# Side-chain recognition between a nanobody and a phage tail protein

The target is a phage tail protein from Vibrio splendidus.

Target sequence: MAVITIAGEQLIARKQQAKQPLVIREFVLAYVPNLDPLIPPRRDQSLPTSGQIVFRSAPTRSACVNGNEVVYSLILDNTVGNFQFNWLGLVSEEGVLISANHMVVQS

Starting nanobody (VHH), numbered sequentially along the chain: QVQLVESGGGLVQPRGSLRLSCAASGFTSSIILVSWYRQAPGKEREMVSTILLPLNSTNYSDSVKGRFTISRDNAKNTVYLHMNSLKPEDTAVYYCNAFLALSSPWGQGTQVTVSS

Co-folded model of the target and the binder:
């Protein structure tokens, strides 16, 4: 279940006012204990703790399209180690967690 | 915007097989993750399977692990759910959901019925 954070909405508004693109700098995977994938993330949340984060990677390309939408393309090697995760977040170049998704544990 | 259309549902015998399709249109290169959910009458919606597209990482709920396979065809902007060894308890409406940076659209669903 996905959500756009309050901090993300505020950043989007500032970028639109300044006529600047919203740039995604990385996506973050985490394992959050006792997470129910059917309950949406809190809109006021920040990144999980450093001990919960299992993967961080920059997209190979990112851009702003159609105002508030962000388009990016990733080319990743799927031989990146085996780890479990149930949380995905998108972080802007400013370090803002823009959106998050809860999921069934993946490896 | 991204739009999702499910297809491939129908009536099938126990231990049979079925392939569901989730066809995406619009800015499909912005899709990060696709999930299949299902909902039987009078029950809560449950997550069935996910694929994280940048890493080609897949996972399955315990109830379907070993019987269902999620896959993608990037040329057709389509994600599949291959369902094998079907059981009456797999009877549900199956929905696909996409995660994008600023939205999380749903398809309208496709009915799967496994006869008892």
């Amino acid at each position: 279940m996905a959500v756009i954070t309050i901090a993300g909405e505020q950043l989007i508004a500032r970028k639109q006012q300044a006529k600047q693109p919203l740039v995604i700098r990385e996506f973050v995977l985490a394992y959050v204990p006792n997470l129910d994938p059917l309950i949406p993330p809190r809109r006021d949340q920040s990144l999980p703790t450093s001990g919960q984060i299992v993967f961080r990677s920059a997209p190979t390309r990112s851009a702003c399209v159609n105002g508030n939408e962000v388009v990016y393309s990733l080319i990743l090697d799927n031989t990146v180690g085996n780890f479990q995760f149930n949380w995905l977040g998108l972080v802007s170049e400013e370090g803002v967690l823009i959106s998050a998704n809860h999921m069934v544990v993946q490896s | 915007q991204v739009q999702l259309v499910e297809s491939g549902g129908g009536l099938v015998q126990p231990r049979g097989s079925l392939r569901l399709s989730c066809a995406a249109s619009g800015f499909t290169s912005s899709i990060i993750l696709v999930s299949w959910y299902r909902q039987a009458p009078g029950k809560e919606r449950e997550m069935v399977s996910t694929i994280l597209l940048p890493l080609n990482s897949t996972n399955y709920s315990d109830s379907v692990k070993g019987r269902f396979t999620i896959s993608r065809d990037n040329a057709k902007n389509t994600v599949y759910l291959h369902m094998n060894s079907l059981k009456p308890e797999d009877t549900a409406v199956y929905y696909c959901n996409a995660f994008l940076a600023l939205s999380s659209p749903w398809g309208q669903g496709t009915q799967v019925t496994v006869s008892s």

All structures and outcomes here are computed predictions, and none has been measured in a laboratory.

## CDR3 and the target's strands

The first candidate, A101W in the binder's CDR3, is predicted to weaken binding. Ala101 hydrogen-bonds through its backbone to target Ser99, whereas the tryptophan variant cannot be placed reliably. An indole may be too bulky for this site in the starting arrangement. The starting design remains the parent, the design on which the next candidate is built.

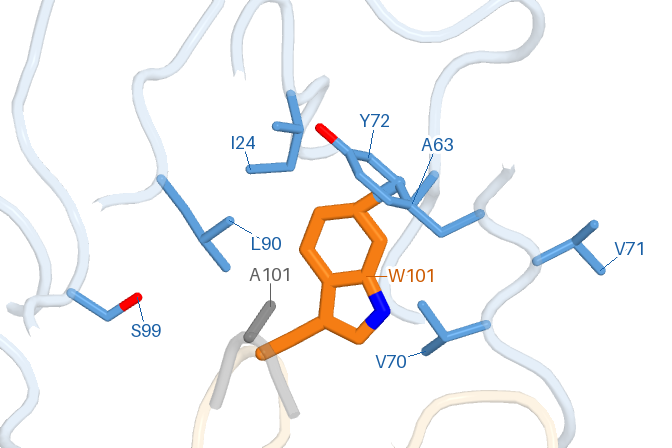
A101W near target Tyr72, Leu90 and Ser99, with the old side chain gray, the new one orange and target residues blue. Each close-up shows one of several predicted models, with close polar atoms joined by dashes; only those that persist from model to model count as bonds in the text.

With S57G/F99L/A101Y, predicted binding is greatly reduced. In the parent, Phe99 lies against target Ala2, Leu88, Leu90 and Ser99 through Asn101, while Ser57 of CDR2 only grazes target Phe85. The candidate has no dependable docked structure. Losing the ring at 99 or adding one at 101 could disturb the fit, but the effects cannot be separated.

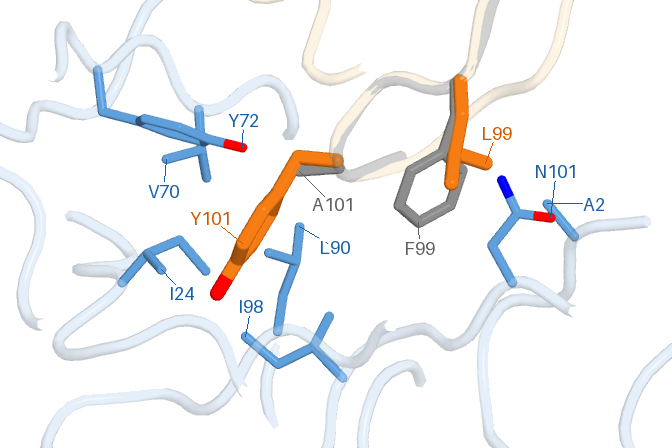
A101Y and F99L overlaid on the parent's pose, near target Ala2, Tyr72, Leu90 and Asn101.

## CDR2, CDR1 and neighboring contacts

S57R is predicted to strengthen binding. Where serine scarcely reaches target Phe85, Arg57 rests against the ring and hydrogen-bonds to the backbone of target Gly81. Arginine plausibly suits this target loop because it offers both a long surface for packing and a donor for a backbone carbonyl. This candidate becomes the parent.

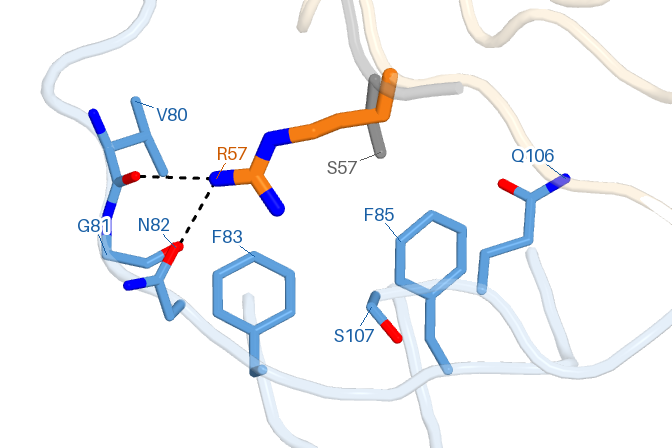
S57R beside target Gly81, Phe83 and Phe85.

I32F, in CDR1, leaves predicted binding essentially unchanged. Ile32 contacts target Leu90, and phenylalanine keeps that contact while also reaching target Leu74. The hydrophobic strand surface seems to have room for the ring without rewarding it, and the parent keeps isoleucine.

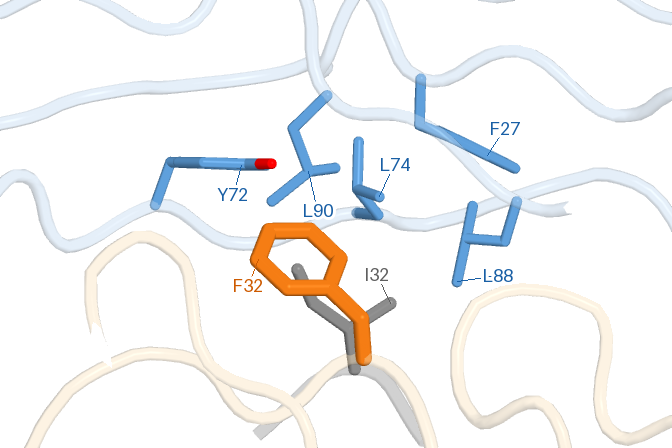
I32F among target Tyr72, Leu74 and Leu90.

The combination P54I/L55R/S103R sharply reduces predicted binding. The parent's CDR2 sets Pro54 against target Leu74 and Leu55 against target Phe27 and Phe55, while Ser103 of CDR3 brushes target Ile4. No trustworthy complex emerges for the candidate. A charge beside those aromatic rings could be costly in this arrangement, although the arginine is not tested alone.

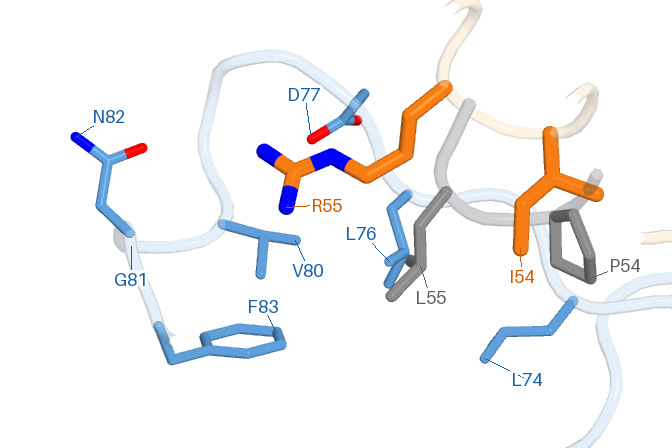
L55R and P54I near target Leu74, Leu76 and Asp77.

P54W/N56T/A101K is predicted to weaken binding greatly. Binder Asn56 has no persistent partner, but Pro54 meets target Leu74 and the Ala101 backbone bonds to target Ser99. The candidate's position on the target is unresolved, so bulk at 54 and a lysine charge near hydrophobic strands are only possible causes.

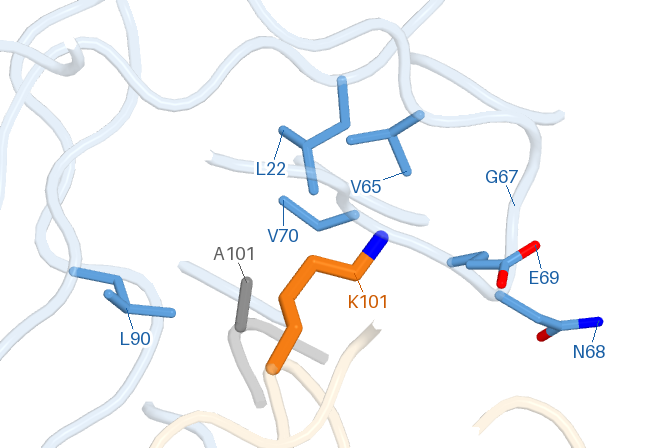
A101K near target Val65, Glu69, Val70 and Leu90.

For S30T/I32T/S104D, predicted binding is much reduced. Binder Ser30 and Ser104 make only glancing contact with target Val70 and Ala2, respectively, and Ile32 leans on target Leu90. The variant yields no reliable binding mode. Threonine at 32 would offer less hydrophobic surface than either isoleucine or phenylalanine, though the other replacements may also contribute.

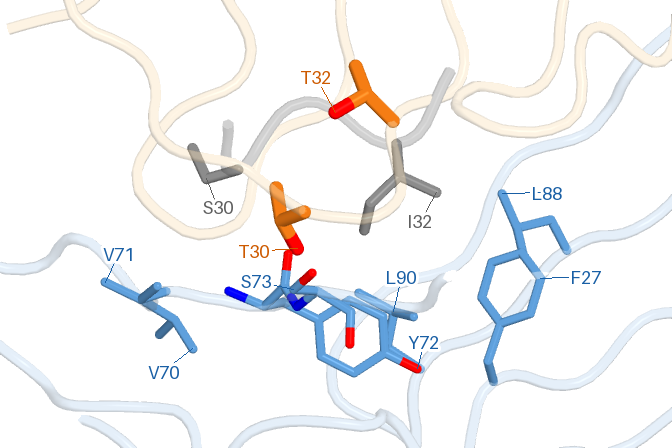
S30T and I32T superimposed on the parent's pose, near target Val70, Tyr72 and Leu90.

L55P is predicted to weaken binding. Leu55 contacts target Phe27 and Phe55, whereas proline meets target Leu76, as binder Arg57 now does too. Elsewhere, binder Leu52 loses target Leu29 and Phe85, and binder Phe99 loses target Leu90. Proline's restricted backbone may reshape CDR2 enough to loosen packing well beyond the replaced residue.

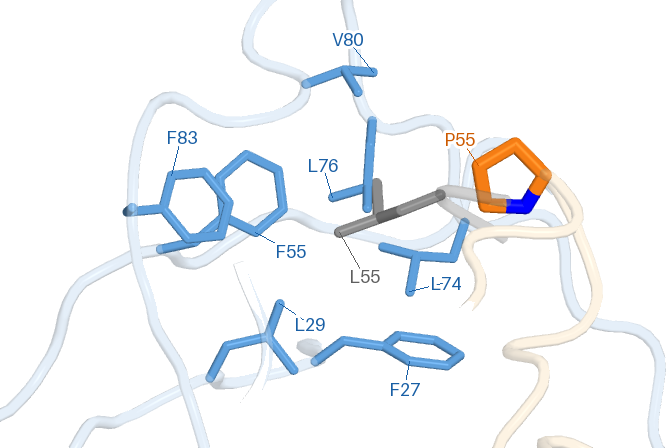
L55P with target Phe27, Phe55 and Leu76.

## Hydrophobic contacts of CDR3

Predicted binding is reduced by L33F/L102P/S103N. The parent's Leu102 nestles against target Ile12, Leu22 and Asn68. Its Leu33 only skims target Leu88, Asn101 and Met103, as its Ser103 does target Ile4. The candidate cannot be positioned with confidence. Proline at 102 would both shrink a hydrophobic contact and constrain the loop, making it a plausible but unproven cause.

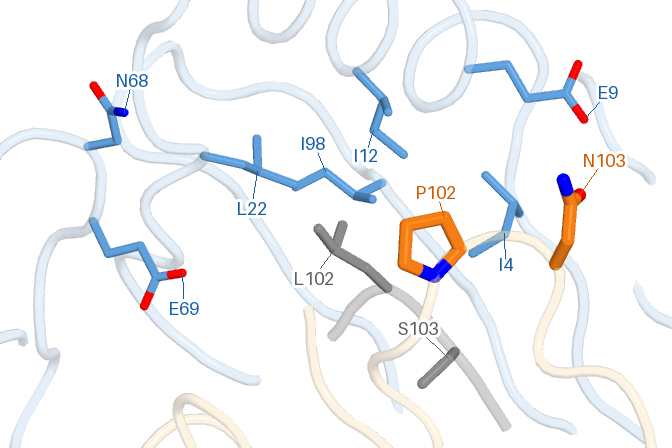
L102P and S103N near target Ile4, Ile12, Leu22 and Asn68.

The candidate S30G/F99I/L102K is predicted to weaken binding. It alters the well-packed Phe99 and Leu102 of CDR3, along with Ser30, which lies lightly against target Val70. Its own contacts are too uncertain to describe. Exchanging a flat ring for a branched chain, and a leucine for a charged residue, could each impair hydrophobic packing.

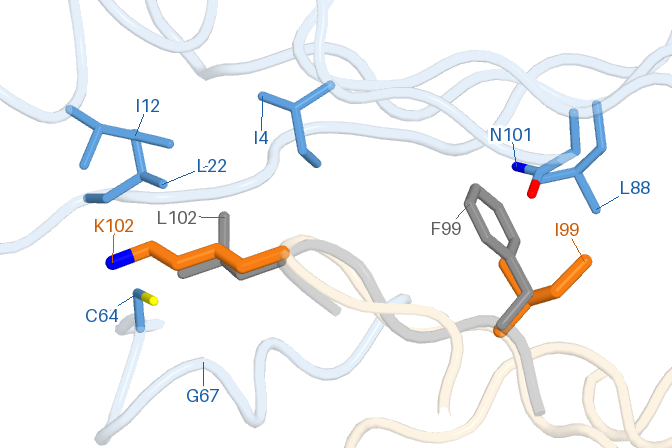
L102K and F99I near target Ile12, Leu22, Leu88 and Asn101.

## CDR2 beside the target's loop

R57G strongly reduces predicted binding. Glycine can supply neither arginine's hydrogen bond to target Gly81 nor its contact with target Phe85, and no credible complex results. Since the starting design docks with only a serine here, the lost contacts may not be the whole explanation; added backbone flexibility could matter too.

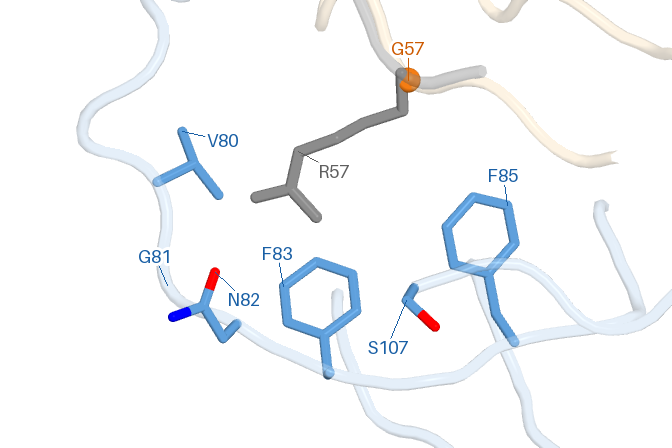
R57G overlaid on the parent's pose, beside target Gly81 and Phe85.

With L55G, predicted binding is about the same. Leucine's contacts with target Phe27 and Phe55 give way to a faint touch on target Leu76, while binder Asp62 gains a hydrogen bond to target Ser107. Either the leucine contributes little or the new bond compensates. The result suggests that proline's cost here involves more than removing leucine. The parent retains Leu55.

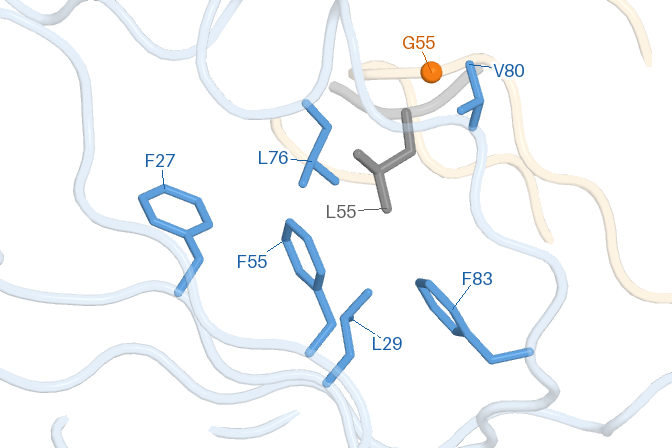
L55G near target Phe27, Phe55 and Leu76.

## Where CDR3 and CDR2 meet the target

F99W is predicted to weaken binding. The binder's phenylalanine fits against target Ala2, Leu88, Leu90 and the strand from Ser99 to Asn101, but the tryptophan variant has no well-defined placement. Aromatic character alone appears insufficient, and the larger ring may not fit the space.

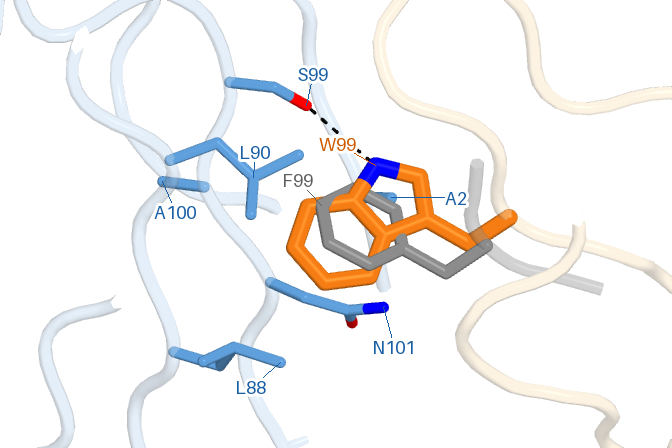
F99W among target Ala2, Leu88, Leu90 and Asn101.

After R57V, predicted binding is greatly reduced. Valine's short, branched side chain cannot reproduce arginine's hydrogen bond to target Gly81, and the modelled complex becomes unreliable. Hydrophobicity near target Phe85 seems no substitute for reach and polarity, and branching may also suit this loop less well than the original serine.

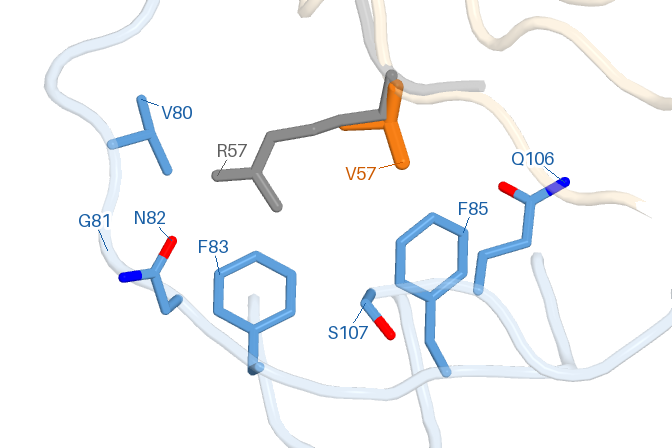
R57V laid over the parent's pose, near target Gly81, Phe85 and Gln106.

L55R/F99H/A101W is predicted to strengthen binding greatly. The binder shifts on the target. Trp101 lies against target Phe27, Tyr72, Leu74, Leu88 and Leu90, and its backbone bonds to target Asn101 as well as Ser99. His99 gives up phenylalanine's leucine contacts, instead meeting target Met1 and Met103 and hydrogen-bonding to target Asn101. Arg55 leaves target Phe27 and Phe55 to lie along target Leu76 and Asp77, bonding to the target backbone at Leu76, Gly81 and Ser107.

Binder Leu33, Tyr37 and Thr50 also gain contacts with target Gln106, Leu38 and Val104, respectively, while binder Ile32 loses target Leu90 and binder Tyr37 loses target Met1. A101W alone reduces predicted binding in the starting design, and L55R appears earlier in an unfavorable combination, so context seems decisive. One reading is that histidine vacates the leucine patch for tryptophan to occupy, although no candidate isolates this pairing. All three replacements pass into the new parent.

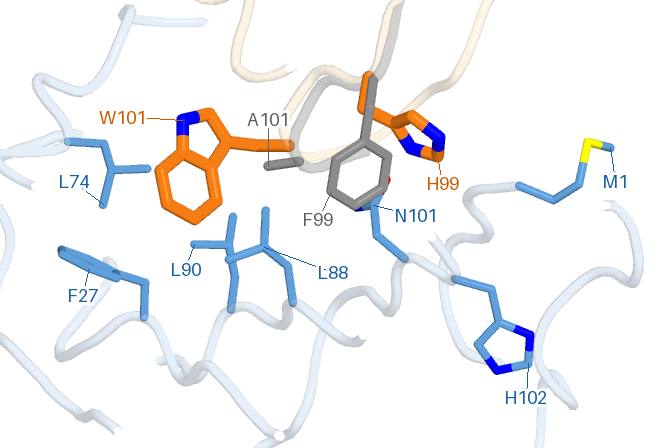
A101W and F99H, with the old binder laid onto the new pose, near target Phe27, Leu74, Leu88, Leu90 and Asn101.

## Hydrogen bonds along the target's strands and loops

With S29Y/P54I/H99N, predicted binding is improved. Binder Ser29 hardly reaches target Val71, whereas Tyr29 bonds through its backbone to target Ser73. Ile54 preserves proline's contacts with target Leu74 and Leu76 and adds a backbone-to-backbone hydrogen bond with Leu76, perhaps because it has the amide hydrogen that proline lacks. Asn99 keeps histidine's bond to target Asn101 and contact with Met103, but not the contact with Met1.

Binder Trp106 now meets that target methionine, and binder Ser30 bonds to the backbone of target Val70. The added backbone pairing could explain the gain, though credit belongs to the set, which is carried forward as the parent.

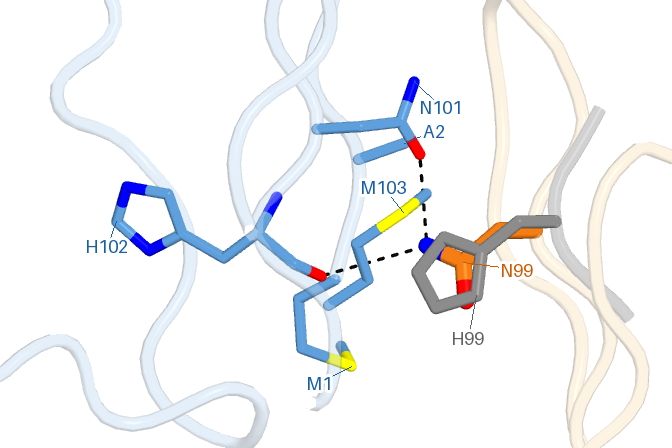
H99N beside target Met1, Asn101 and Met103.

L33F/R55F/R57L is predicted to weaken binding severely. In the parent, Arg55 bonds to the target backbone at Leu76 and Gly81, Arg57 now bonds to target Asn78 and the backbone of target Ser107, and Leu33 contacts target Met103 and Gln106. The candidate finds no convincing placement. Its nonpolar side chains cannot replace the arginines' hydrogen bonds, and a ring at 33 may add crowding.

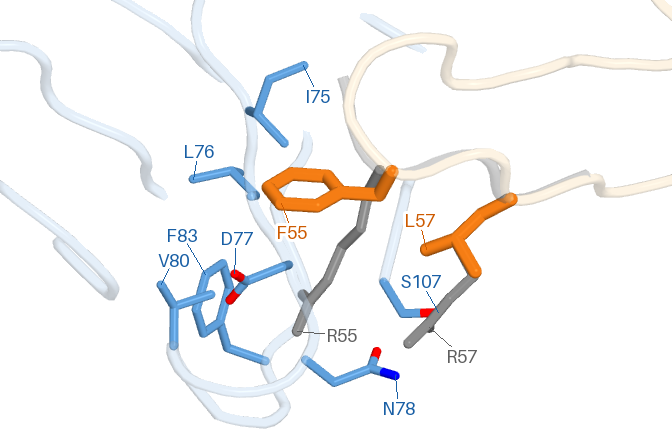
R55F and R57L superimposed on the parent's pose, near target Leu76, Asn78 and Ser107.

Predicted binding is sharply reduced with R55G/N99F/W101L. These replacements remove the binder side chains that bond to target Leu76, Gly81 and Asn101, along with the indole that spans target Phe27, Val70, Leu74, Leu88 and Leu90. No dependable structure remains to apportion the loss. Glycine's earlier neutrality at 55 need not carry over, because here it replaces a hydrogen-bonding arginine in a shifted complex.

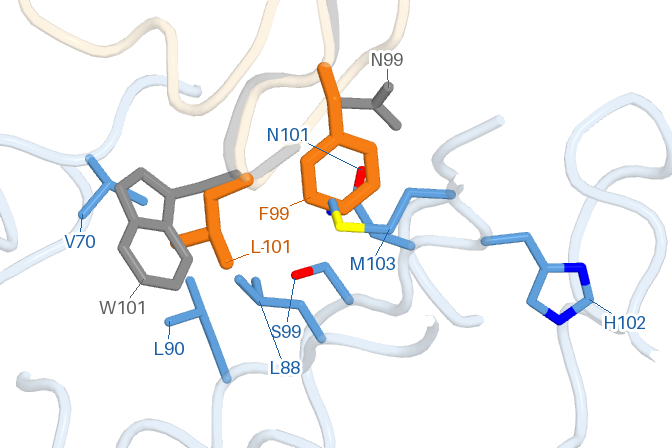
W101L and N99F overlaid on the parent's pose, near target Leu88, Leu90, Asn101 and Met103.

## The assembled interface

The best design overall carries S29Y/P54I/L55R/S57R/F99N/A101W. Its predicted binding is greatly improved over the start, and its interface is modelled with confidence.

Final sequence: QVQLVESGGGLVQPRGSLRLSCAASGFTYSIILVSWYRQAPGKEREMVSTILLIRNRTNYSDSVKGRFTISRDNAKNTVYLHMNSLKPEDTAVYYCNANLWLSSPWGQGTQVTVSS

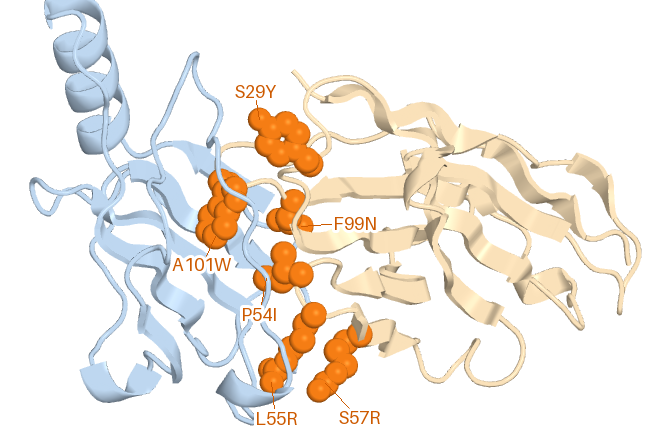
The whole final complex, with the target pale blue, the binder pale orange and side chains that differ from the start as orange spheres.

## What the target asks of a binder

The predictions favor an aromatic side chain from CDR3 on the hydrophobic strands around target Leu88 and Leu90. The preferred arrangement uses binder Trp101, accompanied by a polar residue at 99, asparagine or histidine, that bonds to target Asn101. Binder Ile32, Leu33 and Leu102 provide surrounding nonpolar contacts.

In CDR2, the predictions favor long hydrogen-bond donors at 55 and 57, directed at the target's Leu76 to Gly81 segment and its terminal Ser107. Arg57 has the most direct support, from single replacements. Binder Arg55 is supported only within a combination, as are Ile54 and Tyr29, which bond to the target through their backbones.

The predictions disfavor glycine or valine at binder position 57, proline at 55, tryptophan at 99, and tryptophan at 101 in the otherwise unchanged starting design. Combinations that strip out the CDR2 arginines or Leu102 also fare poorly, while extra bulk at 32 brings no clear gain. Binder positions 99 and 101 are best chosen together, since their side chains appear to compete for the same hydrophobic patch.